# A Nanobody on the Repressor NsrR: Substitutions at a Charged Helical Surface

The surface covered by this binder is largely helical and densely charged, with acidic and basic side chains set around a few greasy ones. It belongs to NsrR, an HTH-type transcriptional repressor from Planctomycetia, and the chain shown may be only one domain of it. The binder is a nanobody, which meets the target mainly through its three loops, CDR1, CDR2 and CDR3. All structures and binding outcomes described here are computed by a prediction model, not measured.

Target sequence: MITQTAEYALRAIVLLADKEEVISRLDIAEVTQVPSDYLTKVLQELVRAGIVNGQRGRGGGYSLVRSPEQLSVYDVVAVIAPLRRIETCPLGLSEHHKLCPLHKRLDEAAAQVEQALKQTTIAELIAKKQLQANCRFPNHL

Starting design: QVQLVETGGGLVQPGGSLRLSCTASGFSIRLIDMTWYRQAPGKQRELVAVIDSKGNETNYTDSVRGRFTISRDNTKNMVYLQMNSLKPEDTAVYYCNVEYRDSWGQGTQVTVSS

Backbone model:
């Protein structure tokens, strides 16, 4: 459903949104347990997309640019691993100008996943101080 | 190596007070929400208190609210639990934990008995 790289991006975004400060790449890696190579690439893509800001120098690191209440899970996932919509026949039949029944059903399922991600904000993922540990990021161990 | 060490437990009479300490080593708690749990004999481990990474927001299970206070000192890499007005039902082994690491120390025994 969500790729591993997209999961890593979500872990980083949730941390940045929850702590509301500039956090170094090394601290992000330590807290989120995202592998260093993946984290570097993920952060670069998020900066390129204008979701995260990178600061250089002493006290440098990364911070969230977009409001967690207005940033969807889709906005993050699509930057890292754009969801592919099925627009051509995977059977390679050139006479097919529209999706065949199998691809239409698969495309409809992909559209439902896409819509669910668009409806879920990063603010919804940020755990408040709860006495019961439910679905929390980062998911490790 | 990541390690959490709880101290400050002991035997105390009902109505008494204890202060528990949790020392983290091998990692920084600066960006991590910290929790206290307790486990009485024959019972499941339960959450007692939680504190956010900056120490600004706290929460408590109902049975300890108003009697226990969680706090932290990020410069010392430590978390504390001040336990006042202790009751026999507070008897348990107390653990601190990093919410997302599932790493547990030995805990510290608190016994409230007349």
């Amino acid at each position: 459903m969500i790729t591993q790289t997209a999961e890593y991006a979500l872990r980083a975004i949730v941390l940045l949104a929850d702590k509301e400060e500039v956090i170094s790449r090394l601290d992000i890696a330590e807290v989120t347990q995202v592998p260093s190579d993946y984290l570097t690439k993920v952060l670069q893509e998020l900066v390129r997309a204008g979701i995260v800001n990178g600061q250089r120098g002493r006290g440098g690191g990364y911070s969230l640019v977009r409001s967690p209440e207005q940033l969807s899970v889709y906005d993050v996932v699509a930057v890292i691993a754009p969801l592919r919509r099925i627009e051509t026949c995977p059977l390679g039949l050139s006479e097919h100008h529209k999706l065949c029944p199998l691809h239409k059903r698969l495309d409809e399922a992909a559209a439902q996943v896409e819509q669910a991600l668009k409806q879920t904000t990063i603010a919804e993922l940020i755990a408040k101080k709860q006495l019961q540990a439910n679905c929390r990021f980062p998911n490790h161990l | 190596q990541v390690q959490l060490v709880e101290t400050g437990g002991g035997l105390v009479q009902p109505g008494g007070s204890l202060r528990l300490s949790c020392t983290a080593s091998g990692f920084s708690i600066r960006l991590i929400d910290m929790t206290w749990y307790r486990q009485a004999p024959g019972k499941q481990r339960e959450l007692v208190a939680v504190i956010d990474s900056k120490g600004n927001e706290t929460n408590y299970t109902d049975s300890v609210r108003g009697r226990f206070t969680i706090s932290r000192d990020n410069t010392k890499n430590m978390v504390y639990l001040q336990m006042n007005s202790l009751k026999p039902e507070d008897t348990a082994v107390y653990y601190c934990n990093v919410e997302y690491r599932d790493s547990w120390g030995q805990g510290t025994q608190v016994t409230v008995s007349s």

Residues are numbered sequentially along each chain as shown, not by an antibody scheme.

In the modelled starting complex, CDR1 of the binder supplies R30, which forms salt bridges with target E21 and D27, and L31, which packs on target I23, D27 and V31. Binder D33 pairs with target K19 but also sits near the like-charged D18. In CDR2, S53 and K54 hydrogen-bond to K19, while V50 and N59 pack on L131. In CDR3, Y100 lies against R136 and H140, E99 pairs with R136, and R101 hydrogen-bonds to the backbone of E30. Each design below changes several residues of the running best at once.

## 1. K54Q/Y100L

This design pairs a CDR2 substitution, K54Q, with a CDR3 substitution, Y100L. It is predicted to weaken binding, so the starting design remains the running best. K54 had hydrogen-bonded to the backbone of target K19, and Y100 had packed on R136 and H140. The model finds no dependable placement for the variant, so its new contacts cannot be read. One plausible factor is that leucine lacks the flat aromatic ring that tyrosine laid against those two residues.

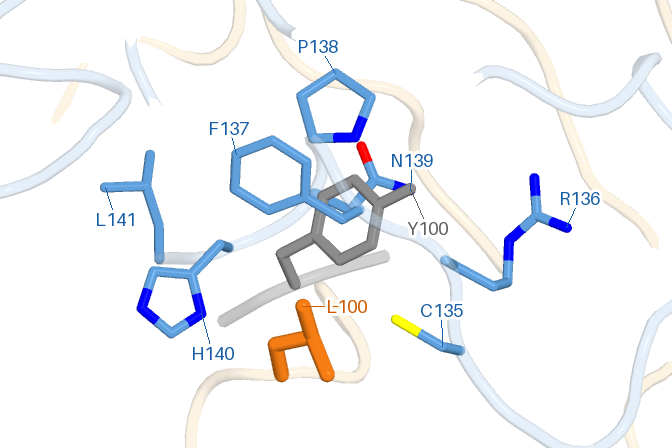
Close-up of Y100L near target R136 and H140, with the old side chain in gray, the new one in orange and the target's residues in blue. Each close-up shows one of several predicted models, with close polar atoms joined by dashes; the text follows the consensus of the predictions, so the two can differ.

## 2. L31K/Y100I

Here L31K changes CDR1 and Y100I changes CDR3. The calculation strongly disfavors the pair, and the starting design is kept. L31 had packed on target I23, D27 and V31, while its backbone hydrogen-bonded to K19. Lysine probably suits this spot poorly, because it brings a positive charge close to K19. Y100I also removes an aromatic ring, but the two effects cannot be separated, and the variant's own pose is uncertain.

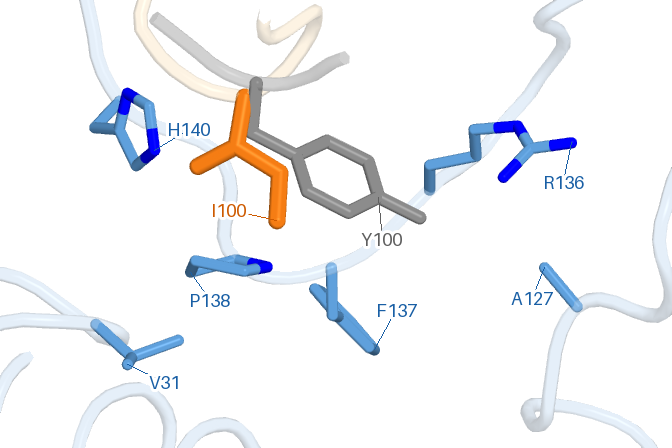
Close-up of Y100I, laid onto the earlier design's pose, with target V31, R136 and H140 among the residues drawn.

## 3. S53A/R101Y

S53A trims a CDR2 side chain, and R101Y replaces a CDR3 arginine. The result is a predicted loss, and the running best does not change. S53 had hydrogen-bonded to target K19, and R101 to the backbone of E30. Alanine cannot make a side-chain hydrogen bond, which may account for part of the loss. Tyrosine still could, but no reliable pose shows whether it does.

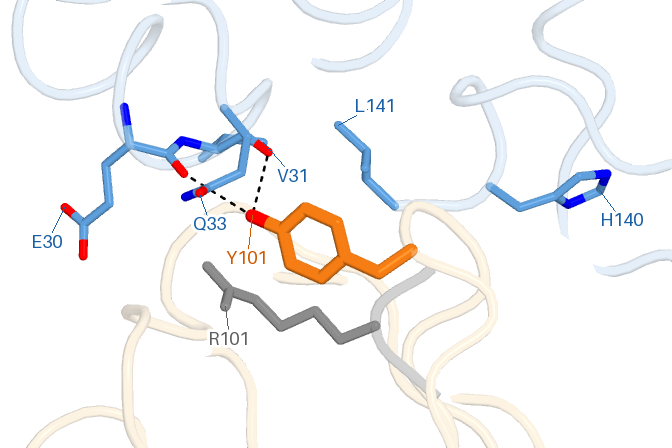
Close-up of R101Y beside target E30, V31 and Q33.

## 4. L31M/V50G

L31M is a conservative swap in CDR1, while V50G strips a CDR2 residue of its side chain. Together they bring a large predicted loss, and the starting design still stands. L31 had packed on target I23, D27 and V31, and V50 on L131. Glycine has no side chain to cover L131, a likely cost. Methionine is greasy too, so its share of the loss is unclear.

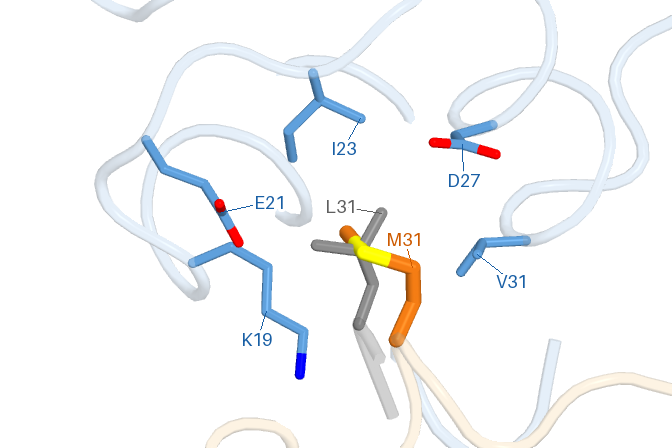
Close-up of L31M with target K19, I23, D27 and V31.

## 5. R30L/N59Q/D102S

This design changes all three loops: R30L in CDR1, N59Q in CDR2 and D102S in CDR3. It is predicted to weaken binding greatly and is not carried forward. R30 had formed salt bridges with target E21 and D27, which uncharged leucine cannot replace; that is the most readable reason. N59 had hydrogen-bonded to the backbone of K129 and packed on L131, whereas D102 had made only slight contact with L141.

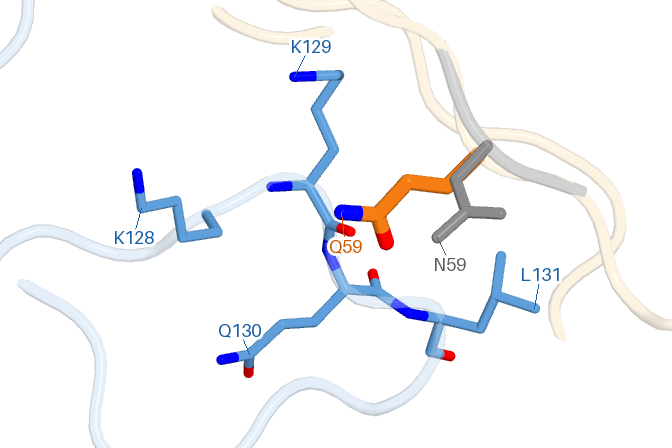
Close-up of N59Q, laid onto the earlier design's pose, near target K129 and L131.

## 6. F27W/D52N/Y100W

F27W lies in CDR1, D52N in CDR2 and Y100W in CDR3. The calculation strongly favors this design, which becomes the running best. W100 now packs on target R11, L15, V31, T32 and P138 instead of R136 and H140. W27 gains packing and a hydrogen bond at E30, where F27 had made only slight contact. N52, by contrast, loses D52's packing on K129. Elsewhere, E99 now pairs with K19, though close to D18, and R101 adds a hydrogen bond to the backbone of V31. The larger aromatic surface at position 100 probably helps, but no variant isolates it.

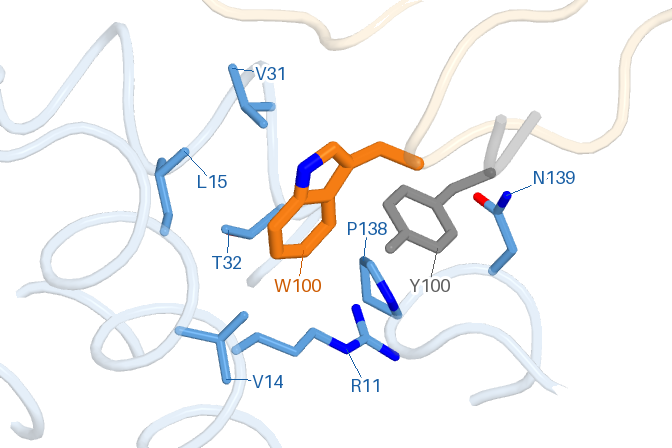
Close-up of Y100W with target R11, L15, V31, T32 and P138.

## 7. R30N/L31I/I32H

Three neighbors in CDR1 change: R30N, L31I and I32H. A large predicted loss follows, and design 6 stays the running best. R30 had held target E21 and D27 by salt bridges, L31 had packed on I23, D27 and V31, and I32 had packed on V31. Asparagine carries no charge to answer the two acids, which probably matters. With no trustworthy pose, the effects of isoleucine and histidine remain open.

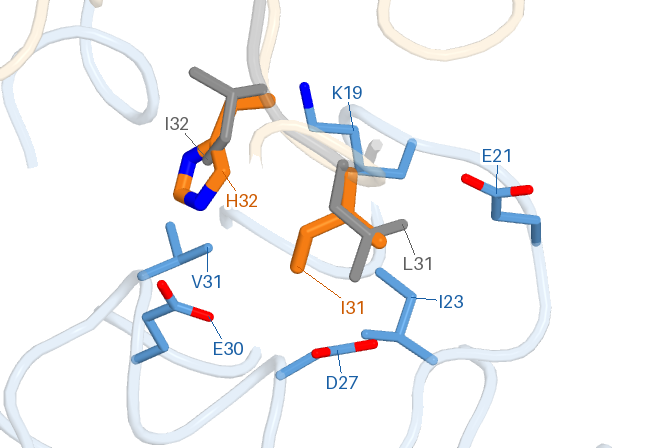
Close-up of L31I and I32H around target K19, I23, D27 and V31.

## 8. I32F/R101L

I32F enlarges a CDR1 side chain, and R101L removes a CDR3 charge. This design is strongly disfavored by the calculation, so design 6 is retained. In the running best, R101 hydrogen-bonds to the backbone of target E30 and V31 and also engages Q33. Leucine's side chain cannot hydrogen-bond, a probable source of loss. I32 had packed on V31, and whether phenylalanine fits there is not resolved.

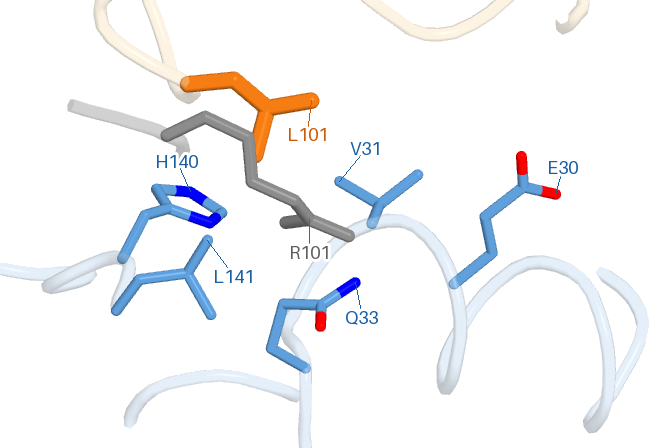
Close-up of R101L with target E30, V31 and Q33.

## 9. N52K/E99G/W100Y

N52K sits in CDR2, with E99G and W100Y side by side in CDR3. The set is predicted to weaken binding, and design 6 holds its place. K52 does gain a salt bridge with target D18, though it also lies near the like-charged K19. Against that, G99 gives up E99's salt bridge with K19, and Y100 keeps only slight contact with V31 and N139. R101 loses its hydrogen bonds to the backbone of E30 and V31, and I32 its packing on V31. The smaller ring at position 100 may be part of the cause.

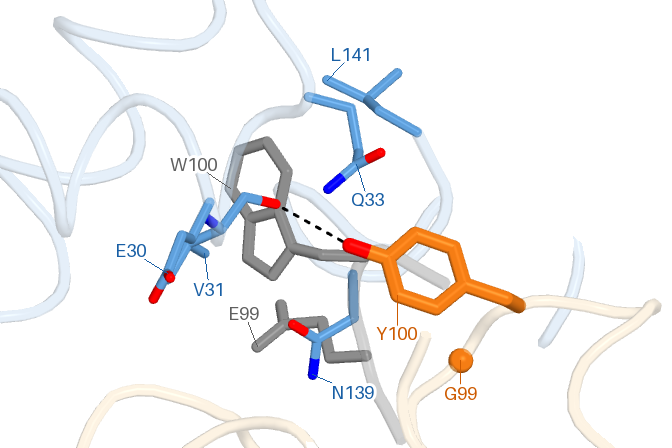
Close-up of W100Y and E99G, with the old binder laid onto the new pose, near target E30, V31, Q33 and N139.

## 10. R30N/D33W/W100H

R30N and D33W alter CDR1, and W100H alters CDR3. Binding is predicted to weaken greatly, leaving design 6 in front. Two charged residues are lost: R30, which had paired with target E21 and D27, and D33, which had paired with K19 and K129. Losing these opposite-charge pairs is a likely penalty. Histidine is also smaller than the tryptophan that had packed on R11, L15, V31, T32 and P138.

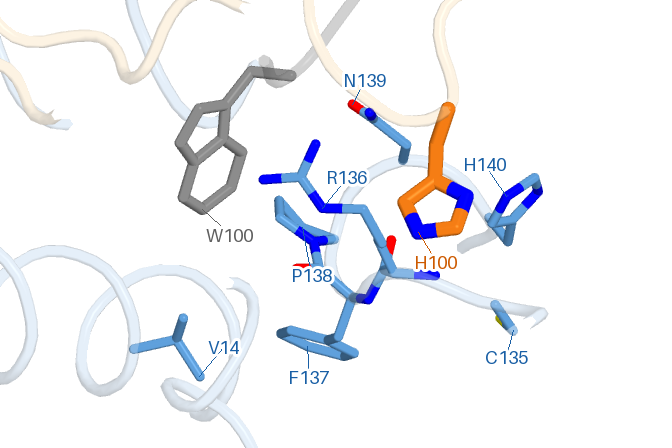
Close-up of W100H, laid onto the earlier design's pose, with target V14, R136, P138 and H140 among the residues drawn.

## 11. S53T/E57D

Both substitutions, S53T and E57D, are conservative and lie in CDR2. Even so, the predicted loss is large, and design 6 remains the running best. T53 still packs on target K19 but no longer hydrogen-bonds to it. D57 makes slight contact with K129, where E57 had no steady contact. The extra methyl group of threonine may disturb a tight fit, yet these contacts do not fully explain so large a drop.

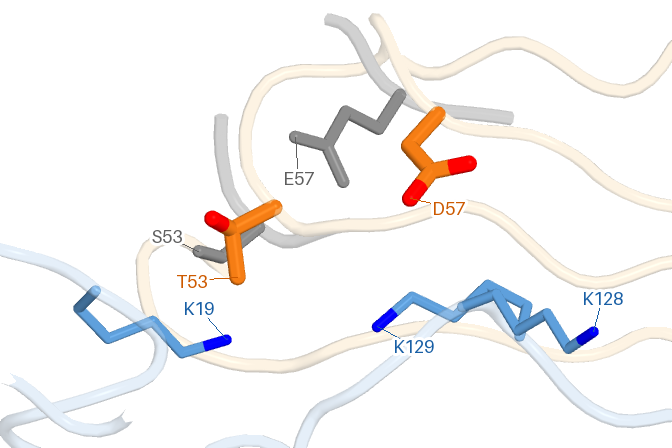
Close-up of S53T and E57D with target K19, K128 and K129.

## 12. R30G/T35E/S53G

R30G and T35E fall in CDR1, and S53G in CDR2. The calculation disfavors this design by a wide margin, and it is set aside. R30 had paired with target E21 and D27, T35 had hydrogen-bonded to R136, and S53 to K19. Glycine can supply neither the charge nor the side-chain hydrogen bond, which plausibly explains much of the loss. The part played by T35E is unknown.

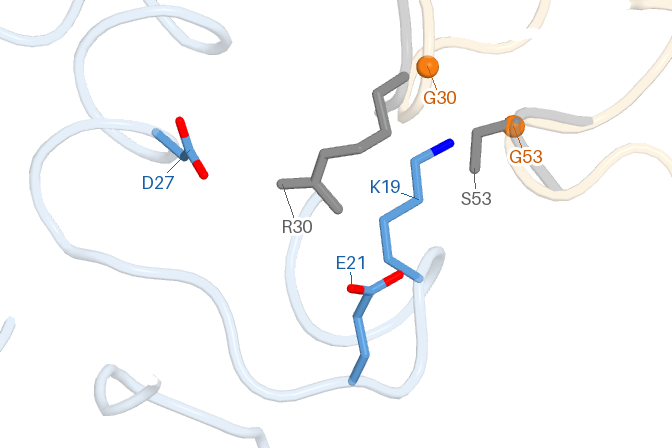
Close-up of R30G and S53G, laid onto the earlier design's pose, with target K19, E21 and D27.

## 13. R30G/E99D

R30G returns in CDR1, now joined by E99D in CDR3. The outcome is again a large predicted loss, and design 6 is kept. Glycine removes the charge that had met target E21 and D27, a likely reason. E99 had paired with K19 while lying near D18. Aspartate keeps the negative charge on a shorter side chain, but its effect cannot be read without a settled pose.

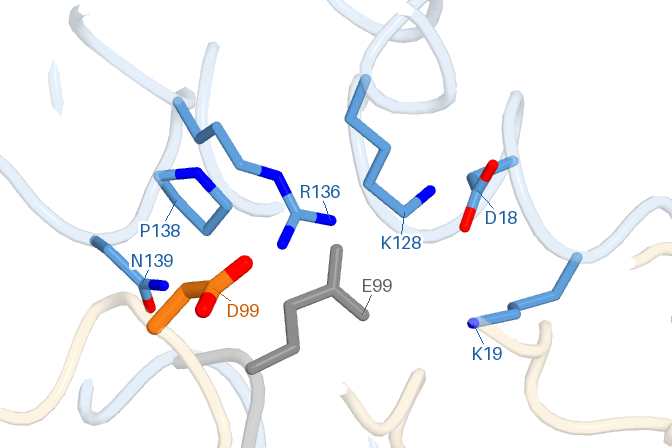
Close-up of E99D, laid onto the earlier design's pose, near target D18 and K19.

## 14. V50Q/E99S

V50Q introduces a polar side chain in CDR2, and E99S removes a charge in CDR3. The pair is predicted to strengthen binding and becomes the running best. Q50, like V50, touches the target only lightly, at K129 and R136. S99 gives up the salt bridge with target K19 but also the uneasy closeness to D18, leaving slight contact with N139. Relief from like-charge repulsion may contribute, although the visible contacts do not account for the gain.

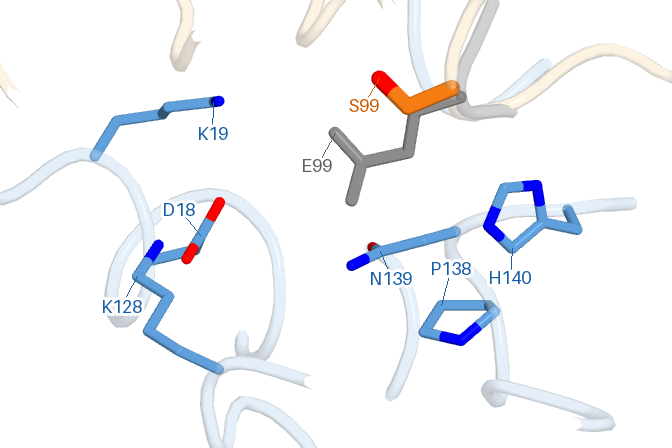
Close-up of E99S with target D18, K19 and N139.

## 15. S53R/N59D/R101L

S53R and N59D change CDR2, while R101L again changes CDR3. A large predicted loss results, and design 14 stays in place. S53 had hydrogen-bonded to target K19, N59 had packed on L131, and R101 had hydrogen-bonded to the backbone of E30 and V31. Arginine at position 53 would put a positive charge near K19, an unfavorable match. R101L forfeits hydrogen bonds as well, so the blame cannot be divided.

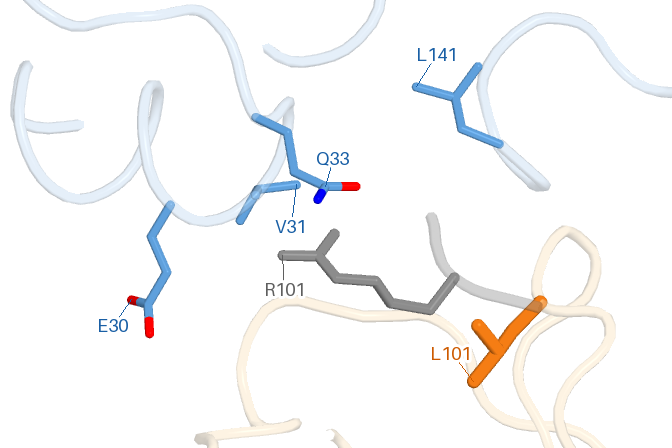
Close-up of R101L, laid onto the earlier design's pose, with target E30, V31 and Q33.

## 16. S99Q/W100Y/R101W

Three consecutive CDR3 residues change: S99Q, W100Y and R101W. The calculation strongly disfavors the trio, and design 14 is still the running best. The binder shifts on the target. Y100 packs on R11, T32 and Q33 but loses W100's contacts with V14, L15, V31 and P138, perhaps because its ring is smaller. W101 keeps a hydrogen bond to the backbone of E30 but not the one to V31, and Q99 touches V31 only lightly.

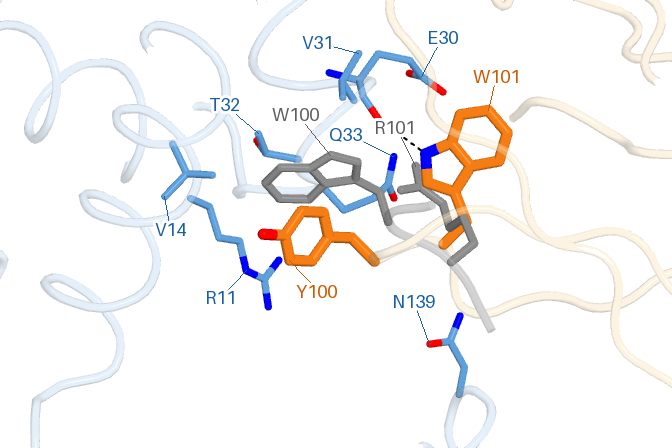
Close-up of W100Y and R101W with target R11, V14, E30, V31 and Q33.

## 17. W27L/S28H

W27L and S28H are adjacent in CDR1. This design is favored by the calculation, a plain predicted gain, and it replaces design 14 as the running best. L27 still packs on target E30, as W27 did. H28 packs there too and hydrogen-bonds to E30 through both its backbone and its side chain, where S28 had made only slight contact. A polar histidine plausibly suits an acidic neighbor, though the two substitutions were not tested apart.

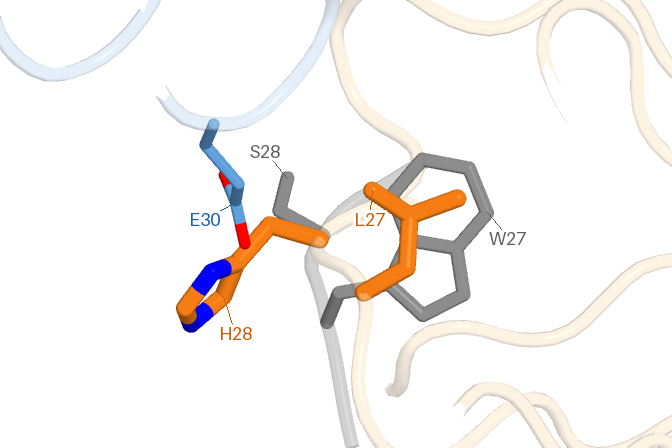
Close-up of S28H and W27L with target E30.

## The final design

Design 17 is the overall best, with a large predicted gain over the starting design. It carries F27L, S28H, V50Q, D52N, E99S and Y100W.

Final design: QVQLVETGGGLVQPGGSLRLSCTASGLHIRLIDMTWYRQAPGKQRELVAQINSKGNETNYTDSVRGRFTISRDNTKNMVYLQMNSLKPEDTAVYYCNVSWRDSWGQGTQVTVSS

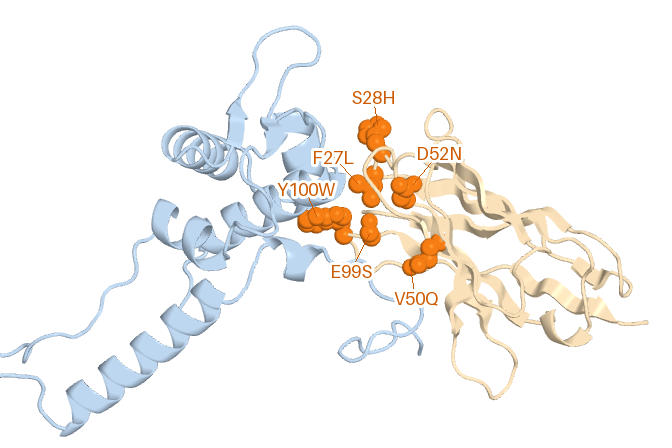
The whole final complex, with the target in pale blue, the binder in pale orange, and the side chains that differ from the start shown as orange spheres.

## What this target wants from a binder

The predictions favor a binder that matches charge at the rim and fills the greasy center. Because every design combined substitutions, these lessons are tendencies, not isolated effects.

Position 100 appears to want a large aromatic side chain. Tryptophan reaches target R11, V14, L15, V31 and T32, and every design with leucine, isoleucine or histidine there, or with tyrosine in tryptophan's place, fared worse. Position 30 favors arginine, facing E21 and D27; all the uncharged replacements tried came with large losses. Position 101 also favors arginine, which reaches the backbone of E30 and V31, over leucine, tyrosine or tryptophan.

Position 31 favors leucine against I23 and V31, and position 53 favors a small serine beside K19; alanine, glycine, threonine and arginine all appeared in weaker designs. Keeping D33 opposite K19 and N59 against L131 also looks prudent, on thinner evidence. Near E30, leucine at position 27 and histidine at position 28 belong to the best design.

Position 99 is less settled. Serine appears in the best designs, but glycine, aspartate and glutamine were tried only alongside other risky changes. What the predictions advise against is removing the charge at position 30, shrinking the aromatic at position 100, or adding positive charge beside K19.